The surface this antibody Fv covers on UPF0215 protein NEQ431, from Nanoarchaeum equitans, combines a loop rich in charged side chains, the hydrophobic start of a helix, and nearby polar and aromatic residues. Every structure here, and every gain, loss or tie, is computed rather than measured.

Target sequence: MKKFARFIGIDDGYFVRNVHKKTKLIGAITKHTILDGVLSREITIDGDDVSEKIIDMIKNSNHYYQIRGIILYGITFAGFNIADVELIYKNLGLPIIIVMERPPKDIFYKAIEKYKPNGIELIKKAGPIYKTKTPFGYTYYQVYGIDKDTASNIINNLAIVSKIPEPARVAHMIARGVTKGDSSKPRAGGDSNPGPAG

Starting antibody: VH: QVQLQESGPGLVKPSETLSLTCTVSGGSISDYYVHWVRQAPGKGLEWLGYIYYSGSTDYNTPFTSRLTISVDTSKNQFSLKLSSVTAADTAVYYCARDEETSESGSGSIFEGYFDYWGQGTLVTVSS VL: EIVLTQSPDFQSVTPKEKVTITCRASQSIGSSIHWYQQKPDQSPKLLIKYASESFSGIPSRFSGSGSGTDFTLTINSLEAEDAATYYCQQSNSWPYTFGQGTKLEIK

The predicted pose of the binder on its target:
């Protein structure tokens, strides 16, 4: 992988369902692992607009022609706003890697069936889930427009402080920071792993 | 710190309705699910169902015709009603918290483990 | 419905020994297994989440491992206070289910 390749990591911000109508969508552009730009949009909680917002955010950025790939932090955003990887790829011509800490549980698919049934086909478009070993544990991922071995190399080159690649990790921190005021995860019963901002 | 406490009658007659309340204190109920779990004397744990603070529920299959779980957000209280009880429903009844996950990249919207439990309340079904 | 089968059902153990409890799922559940300790007349207490992640405040002698269908709870140096019943619980599928329990007693 080129030392100076740019990737955009994408994640959504904090929200409380039934209180908030919208939350932030953050794109973090890195030159390798160094933050090079931040993009933002708003998306609808449990809505259908995340794919168009991703396309608009990237296509209208000063970085579009330098970005080599998109790293999504999960396929769902703001609850049940589900990314259409086929639509995104078709409009941007950029490979997509979806990263996760854990493989989805059966109850995740049951929740989609119950609460967002038209999202099932979007889930299927993302294809099978692979895993790759990093120094920080196993990262789970799906690919669109790129082969799984190339994606594994990208993940390992960009995962420098956690098993989540820097573009997605930084997007997560920014998204929580701007929506919740602090990027740190709240402690639950004395949990010993505070976030980077804490 | 979040605390859960079960309350209700300890003795219920056969064929009547068992009714329990779970009171939540020390936190907001907006970010988690309350589950009901029971344990017959000398037996293991049995999941009954859950409720989200918005009123959405799901029940374990054997109980779908007899179980009602509800919420009163103004009182920070969840309730369980089990109709047509028999001696087989004699158990310690627990309420337990399962919070909605805030982690990105998770394959689930639930954490899936119970970090807070009430102390439990014994309900005996006897004539 | 996912059945969790624990082994052994009961074990009498000497302090400072290593104790291993297994939990087998009737189908793959990834790492969505959690372990609880329950002492007499008390509520269950969470020990391990997601197969191997220690819950906050849990002594380091407790550890968990496994993925898929086979999971293990290990107590590396048993203490007298560890006499209790231990349960595994899965959260991969509805309904949530528990293993039948493993009772540990001190000799």
């Amino acid at each position: 992988m080129k030392k100076f390749a740019r990737f955009i990591g994408i994640d959504d911000g904090y929200f409380v369902r039934n209180v908030h109508k919208k939350t932030k969508l953050i794109g973090a552009i890195t030159k390798h692992t160094i933050l090079d730009g931040v993009l933002s949009r708003e998306i609808t909680i449990d809505g259908d607009d995340v794919s168009e917002k991703i396309i608009d955010m990237i296509k209208n950025s000063n970085h579009y022609y330098q970005i080599r790939g998109i790293i999504l932090y999960g396929i769902t955003f703001a609850g049940f706003n589900i990314a259409d990887v086929e639509l995104i790829y078709k409009n941007l011509g950029l490979p997509i890697i979806i990263v996760m800490e854990r493989p989805p549980k059966d109850i995740f698919y049951k929740a989609i069936e119950k609460y967002k049934p038209n999202g099932i086909e979007l889930i299927k478009k993302a294809g099978p889930i692979y895993k790759t070993k990093t120094p920080f544990g196993y990262t789970y991922y799906q690919v669109y427009g790129i082969d799984k071995d190339t994606a594994s190399n990208i993940i390992n080159n960009l995962a420098i402080v956690s098993k989540i690649p820097e573009p997605a990790r930084v997007a997560h921190m920014i998204a929580r920071g701007v929506t919740k005021g602090d990027s740190s995860k709240p402690r639950a019963g004395g949990d010993s792993n505070p976030g980077p901002a804490g | 710190q979040v605390q859960l406490q079960e309350s209700g009658p300890g003795l219920v007659k056969p064929s009547e309705t068992l009714s329990l309340t779970c009171t939540v204190s020390g936190g907001s109920i907006s970010d988690y699910y309350v589950h009901w779990v029971r344990q017959a004397p000398g037996k293991g744990l049995e999941w009954l169902g859950y409720i989200y603070y918005s009123g959405s529920t799901d029940y374990n299959t054997p109980f779908t015709s007899r179980l009602t779980i509800s919420v009163d957000t103004s009182k920070n209280q969840f309730s369980l009603k089990l109709s047509s009880v028999t001696a087989a429903d004699t158990a310690v009844y627990y309420c337990a918290r399962d919070e909605e996950t805030s982690e990105s990249g998770s394959g689930s919207i639930f954490e899936g483990y119970f970090d807070y439990w009430g102390q439990g309340t014994l309900v005996t079904v006897s004539s | 419905e996912i059945v969790l089968t624990q082994s052994p059902d009961f074990q009498s153990v000497t302090p400072k020994e290593k104790v291993t409890i297994t939990c087998r799922a009737s189908q793959s559940i990834g790492s969505s297994i959690h372990w609880y300790q329950q002492k007499p007349d008390q509520s269950p207490k969470l020990l391990i989440k997601y197969a191997s992640e220690s819950f906050s405040g849990i002594p380091s002698r407790f550890s968990g491992s496994g993925s898929g269908t086979d999971f293990t709870l290990t107590i590396n140096s048993l203490e007298a206070e560890d006499a209790a019943t231990y349960y595994c619980q899965q959260s991969n599928s509805w309904p949530y289910t528990f293993g039948q329990g493993t009772k540990l007693e001190i000799k």

Antibody residues are marked HC (heavy chain) or LC (light chain), and all others are the target's. Numbering is sequential along each chain.

Initially, CDR-H3 supplies much of the interface, with HC Phe110 against Ile107 and HC Glu103 forming salt bridges to target Arg102 and Lys185. LC Glu53 also pairs with target Arg102, while LC Trp94 rests on Ile107.

## Mutant 1

If HC serine 104 were changed to tyrosine, would binding suffer? No, it is predicted to hold steady.

This CDR-H3 serine hydrogen-bonds to Asp11 and His172. In a different pose, the tyrosine lies among Ile75, Met100, Pro104 and Phe108 and bonds to Gln142. New packing may simply offset the lost polar contacts. The starting design remains the baseline.

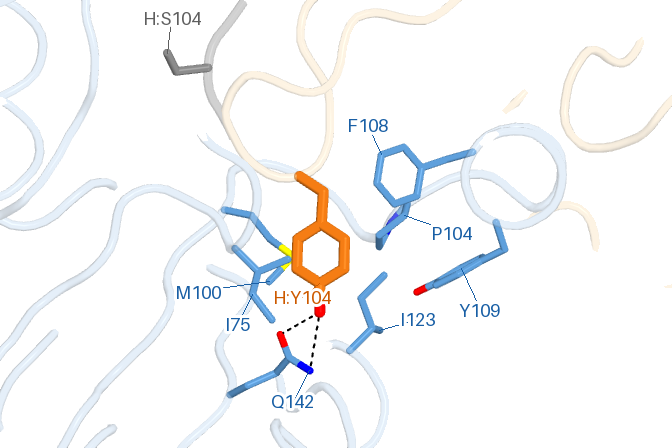
HC serine 104 (gray, overlaid on the new pose) to tyrosine (orange), with target residues including Ile75, Met100 and Phe108 in blue. Here and below, any dashes link polar atoms that lie close in one sampled model; the text follows the consensus of the predictions, so the two can differ.

## Mutant 2

True or false: changing HC serine 108 to methionine boosts affinity. True, predicted affinity goes up.

This CDR-H3 residue moves from Lys105 onto Ile107 and Phe108, a hydrophobic patch that plausibly suits a flexible, nonpolar side chain. As the pose shifts, HC Ser54 gains a hydrogen bond to Asn18 and HC Ile109 leaves Phe80. This mutant becomes the baseline.

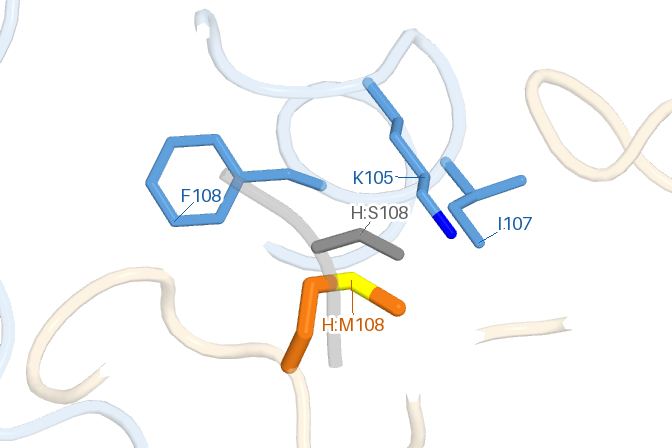
HC serine 108 to methionine, with target Lys105, Ile107 and Phe108.

## Mutant 3

With HC serine 104 to tyrosine and HC methionine 108 to tryptophan, is the complex more or less stable? It is modelled as about equally stable.

The tyrosine stays beside Asp11 and Tyr73, hydrogen-bonding to His172 and Lys185. The tryptophan trades Ile107 and Phe108 for Arg17, Phe80 and Tyr115. Hydrogen bonds to Asn18, Lys105 and Asp106 disappear elsewhere, perhaps cancelling any benefit. Neither change is kept.

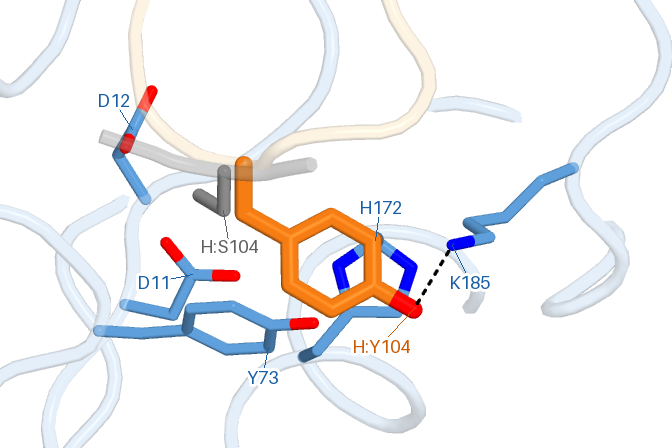
HC serine 104 to tyrosine, with target Asp11, Tyr73, His172 and Lys185.

## Mutant 4

Is HC serine 102 to lysine a gain or a loss for binding? Neither one, by prediction.

The CDR-H3 serine only grazes the target. Lysine rests against Pro186 and bonds through its backbone to His172, but its charge finds no acidic partner, which may limit its value. The baseline stands.

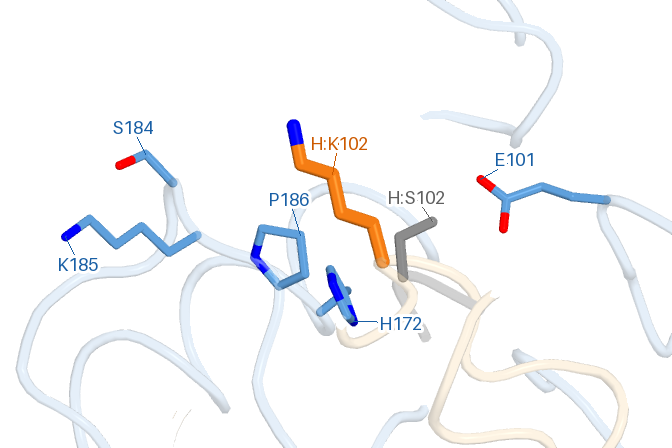
HC serine 102 to lysine, with target Glu101, His172 and Pro186.

## Mutant 5

Changing HC glutamate 103 to tryptophan and LC tyrosine 50 to tryptophan makes a better binder: agree or disagree? Disagree; predicted binding is far worse.

In CDR-H3, HC Trp103 lies against Glu101, His172 and Lys185 but gives up the salt bridge to target Arg102. In CDR-L2, LC Trp50 keeps its packing but loses a hydrogen bond to Lys105. HC Ser104 also loses its bond to Asp11. Bulk seems a poor substitute for these polar contacts, though neither change can be blamed alone. Both are dropped.

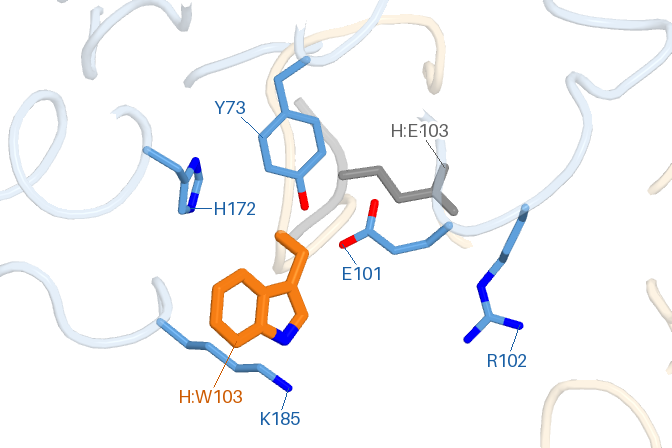
HC glutamate 103 to tryptophan, with target Glu101, Arg102, His172 and Lys185.

## Mutant 6

Do HC serine 102 to arginine and LC serine 32 to tyrosine leave the target bound more firmly than the baseline does? Yes, more firmly in the model.

Both serines make only glancing contact. HC Arg102 reaches Tyr14 and the Phe15 backbone, although it nears the like charge of Arg176. In CDR-L1, LC Tyr32 lies along target Arg102 and Lys105 and hydrogen-bonds to the Pro103 backbone, apparently taking over as LC Tyr50 and LC Ser91 release Lys105. Either change could drive the gain, and both join the baseline.

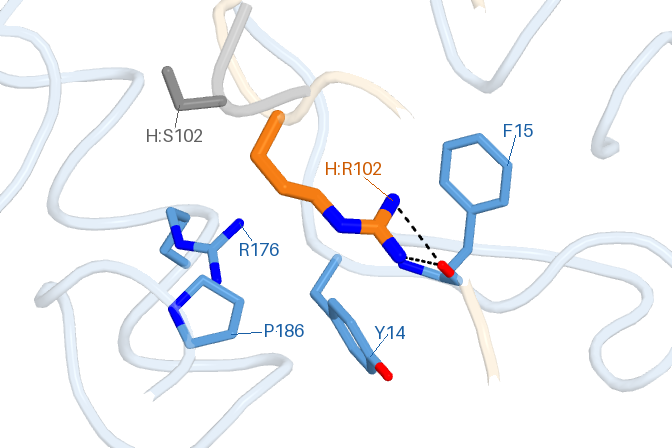
HC serine 102 to arginine, overlaid on the new pose, with target Tyr14, Phe15 and Arg176.

## Mutant 7

Would binding suffer from HC tyrosine 53 to tryptophan plus HC methionine 108 to tryptophan? No, it is expected to hold steady.

Neither original residue has a lasting contact in the current baseline. HC Trp53, in CDR-H2, meets Val16, and HC Trp108 covers Phe15, Val16 and Arg17. However, HC Asp31 leaves Tyr14 and HC Tyr52 leaves Arg17, suggesting that one grip on this loop replaces another. The baseline is unchanged.

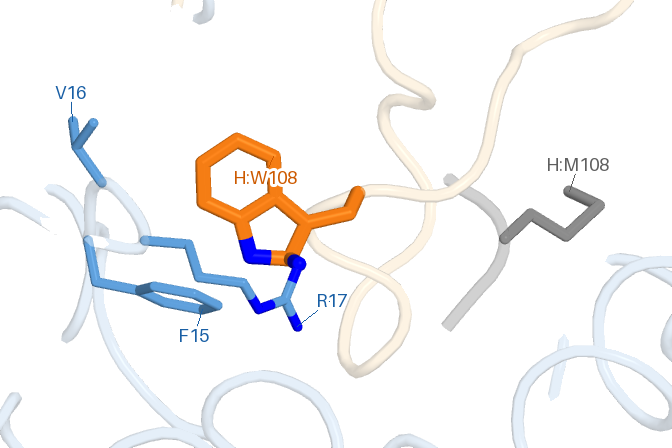
HC methionine 108 to tryptophan, overlaid on the new pose, with target Phe15, Val16 and Arg17.

## Mutant 8

True or false: HC methionine 108 to tryptophan, on its own, raises affinity. False; computed affinity stays level.

Where methionine has no settled partner, the ring reaches Arg17, Phe80 and Tyr115. Other HC contacts with Tyr14, Arg17 and Asn18 fall away, so accommodating it may cost as much as it earns. Methionine stays.

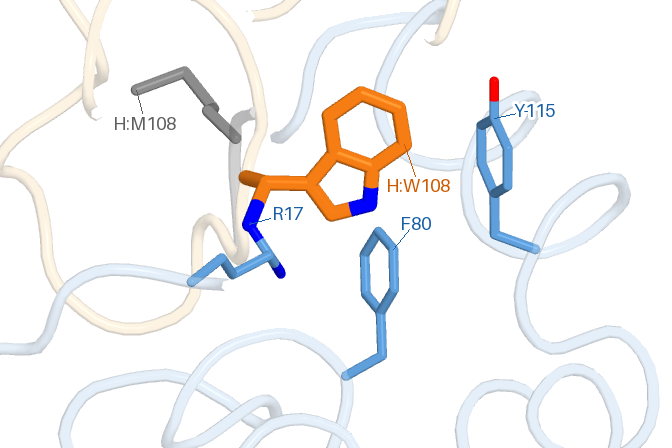
HC methionine 108 to tryptophan, overlaid on the new pose, with target Arg17, Phe80 and Tyr115.

## Mutant 9

If the HC takes tyrosine 53 to tryptophan, serine 56 to aspartate, arginine 102 to lysine and serine 104 to tyrosine, is the complex more or less stable? Predicted stability is about equal.

HC Trp53 gains Val16 and Val19, while HC Asp56, like the serine, only brushes Tyr115. HC Lys102 exchanges Tyr14 and Phe15 for salt bridges with Asp11 and Asp12. HC Tyr104 leaves Asp11 for the pocket around Met100. These attractive contacts do not explain the tie. None of the changes is kept.

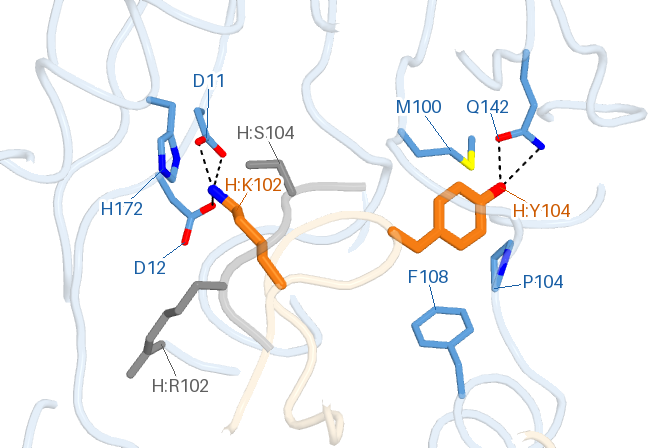
HC serine 104 to tyrosine and HC arginine 102 to lysine, overlaid on the new pose, with target Asp11, Asp12, Met100 and Phe108.

## Mutant 10

Are HC serine 30 to threonine, HC serine 54 to threonine and HC methionine 108 to tryptophan together a gain or a loss? Neither, for predicted binding.

HC Thr30, in CDR-H1, loses the serine's contact with Val16, and HC Thr54, in CDR-H2, loses the hydrogen bond to Asn18. The tryptophan finds Tyr14 and Phe15, possibly compensating. The baseline stands.

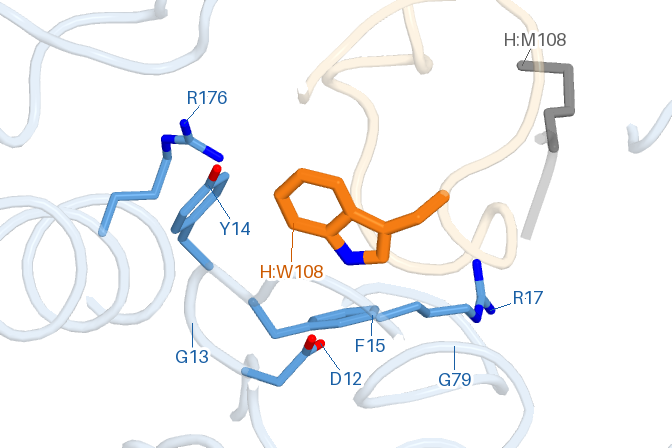
HC methionine 108 to tryptophan, overlaid on the new pose, with target Tyr14, Phe15 and Arg17.

## Mutant 11

A mutant with LC tyrosine 32 to glutamine and LC tyrosine 96 to leucine beats the baseline: agree or disagree? Disagree; it is predicted to bind worse.

Glutamine hydrogen-bonds to Lys105 but loses target Arg102 and the Pro103 backbone. Leucine, in CDR-L3, scarcely reaches Ile107, where the tyrosine rests. Broad aromatic rings probably cover this surface better, though the two effects are not separated. Both tyrosines stay.

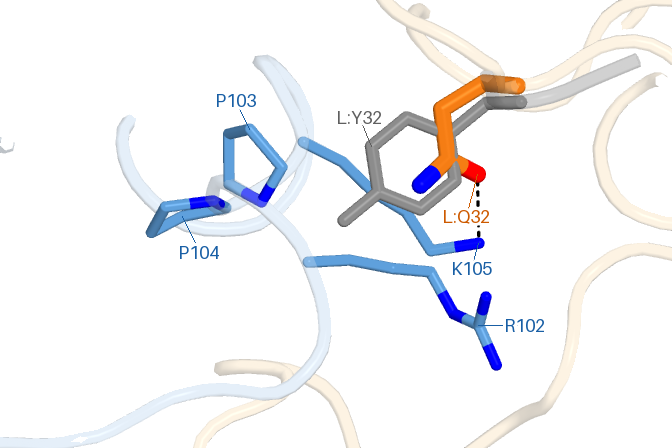
LC tyrosine 32 to glutamine, with target Arg102, Pro103, Pro104 and Lys105.

## Mutant 12

Is the target held more firmly when the HC takes serine 30 to threonine, serine 54 to threonine, aspartate 58 to glutamate and serine 104 to tyrosine? Yes, firmer binding is predicted.

HC Thr30 keeps Val16 and adds a hydrogen bond to Tyr14, while HC Thr54 moves from Asn18 to Arg17. In CDR-H2, HC Glu58 forms a salt bridge with Lys114 that the shorter aspartate lacks. HC Tyr104 trades Asp11 and Tyr73 for Met100, Pro104 and Phe108.

Only the glutamate is absent from earlier tied mutants, making its reach a tempting explanation, but the changes may depend on one another. All four enter the baseline.

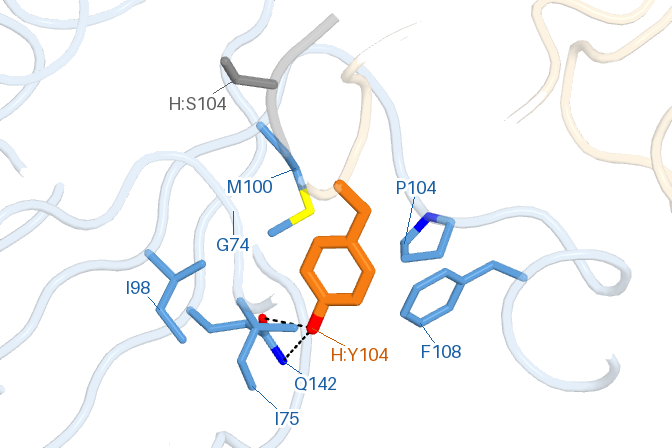
HC serine 104 to tyrosine, overlaid on the new pose, with target Met100, Pro104 and Phe108.

## Mutant 13

Would binding suffer with HC tyrosine 53 to valine, LC glutamate 53 to methionine and LC tryptophan 94 to valine? Yes, it is predicted to suffer greatly.

In the baseline, HC Tyr53 lies on Val16 and Arg17, LC Glu53 pairs with target Arg102, and LC Trp94 covers Ile107. Removing two rings and a charge plausibly weakens several anchors at once, but the mutant cannot be placed reliably, so its contacts are unknown. The changes are discarded.

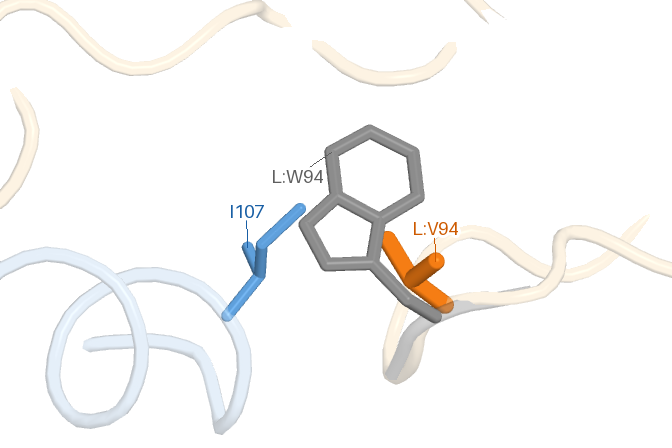
LC tryptophan 94 to valine, with target Ile107.

## Mutant 14

True or false: HC serine 56 to aspartate, HC methionine 108 to tryptophan and LC tyrosine 96 to phenylalanine together boost affinity. False; predicted affinity stays level.

The aspartate preserves a hydrogen bond to Tyr115. The tryptophan leaves methionine's current partners, Phe80 and Tyr115, for Phe15, Pro196 and Ala197. The phenylalanine only skims Ile107, and the Lys114 salt bridge breaks. New contacts near the target's C-terminus may balance these losses. The baseline stands.

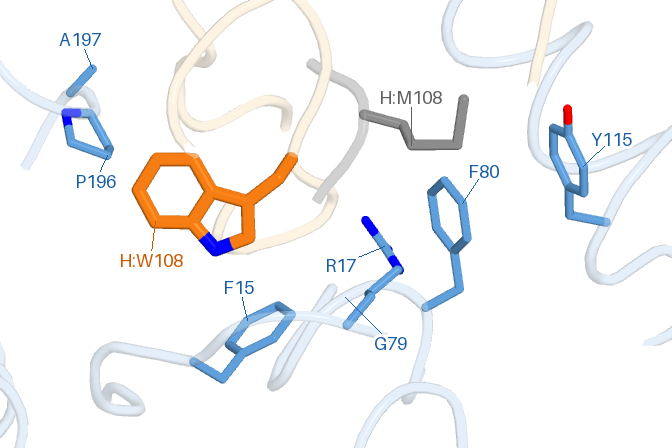
HC methionine 108 to tryptophan, with target Phe15, Phe80, Tyr115, Pro196 and Ala197.

## The resulting design

Mutant 12 is the best overall and is predicted to bind far better than the start, with a confidently modelled interface. It carries HC Thr30, HC Thr54, HC Glu58, HC Arg102, HC Tyr104, HC Met108 and LC Tyr32.

Final sequence: VH: QVQLQESGPGLVKPSETLSLTCTVSGGSITDYYVHWVRQAPGKGLEWLGYIYYTGSTEYNTPFTSRLTISVDTSKNQFSLKLSSVTAADTAVYYCARDEETREYGSGMIFEGYFDYWGQGTLVTVSS VL: EIVLTQSPDFQSVTPKEKVTITCRASQSIGSYIHWYQQKPDQSPKLLIKYASESFSGIPSRFSGSGSGTDFTLTINSLEAEDAATYYCQQSNSWPYTFGQGTKLEIK

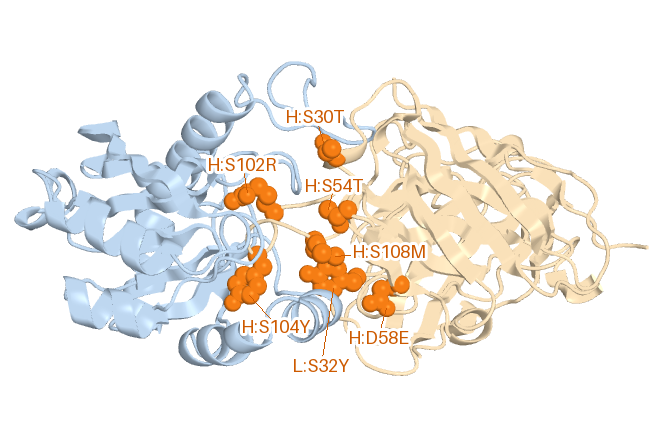
The final complex, with the target pale blue, the antibody pale orange and the changed side chains as orange spheres.

The predictions favor acids and aromatic rings around the target stretch from Arg102 to Ile107. HC Glu103 and LC Glu53 pair with that arginine, while LC Tyr32 and LC Tyr50 lie against it. HC Phe110, LC Trp94 and LC Tyr96 surround Ile107.

In CDR-H3, methionine over serine at HC 108 is the only gain traced to a single change, although its partners vary with the pose. Other favored residues arrive in combinations: HC Arg102, which ends up paired with Asp11, HC Tyr104 in the Met100 pocket, HC Glu58 opposite Lys114, and threonines at HC 30 and HC 54 along the loop from Tyr14 to Arg17.

The predictions argue against combinations that replace the acids facing target Arg102 with nonpolar side chains or strip rings from the interface. Extra bulk offers little in itself, since no mutant with tryptophan at HC 108 improves on its baseline.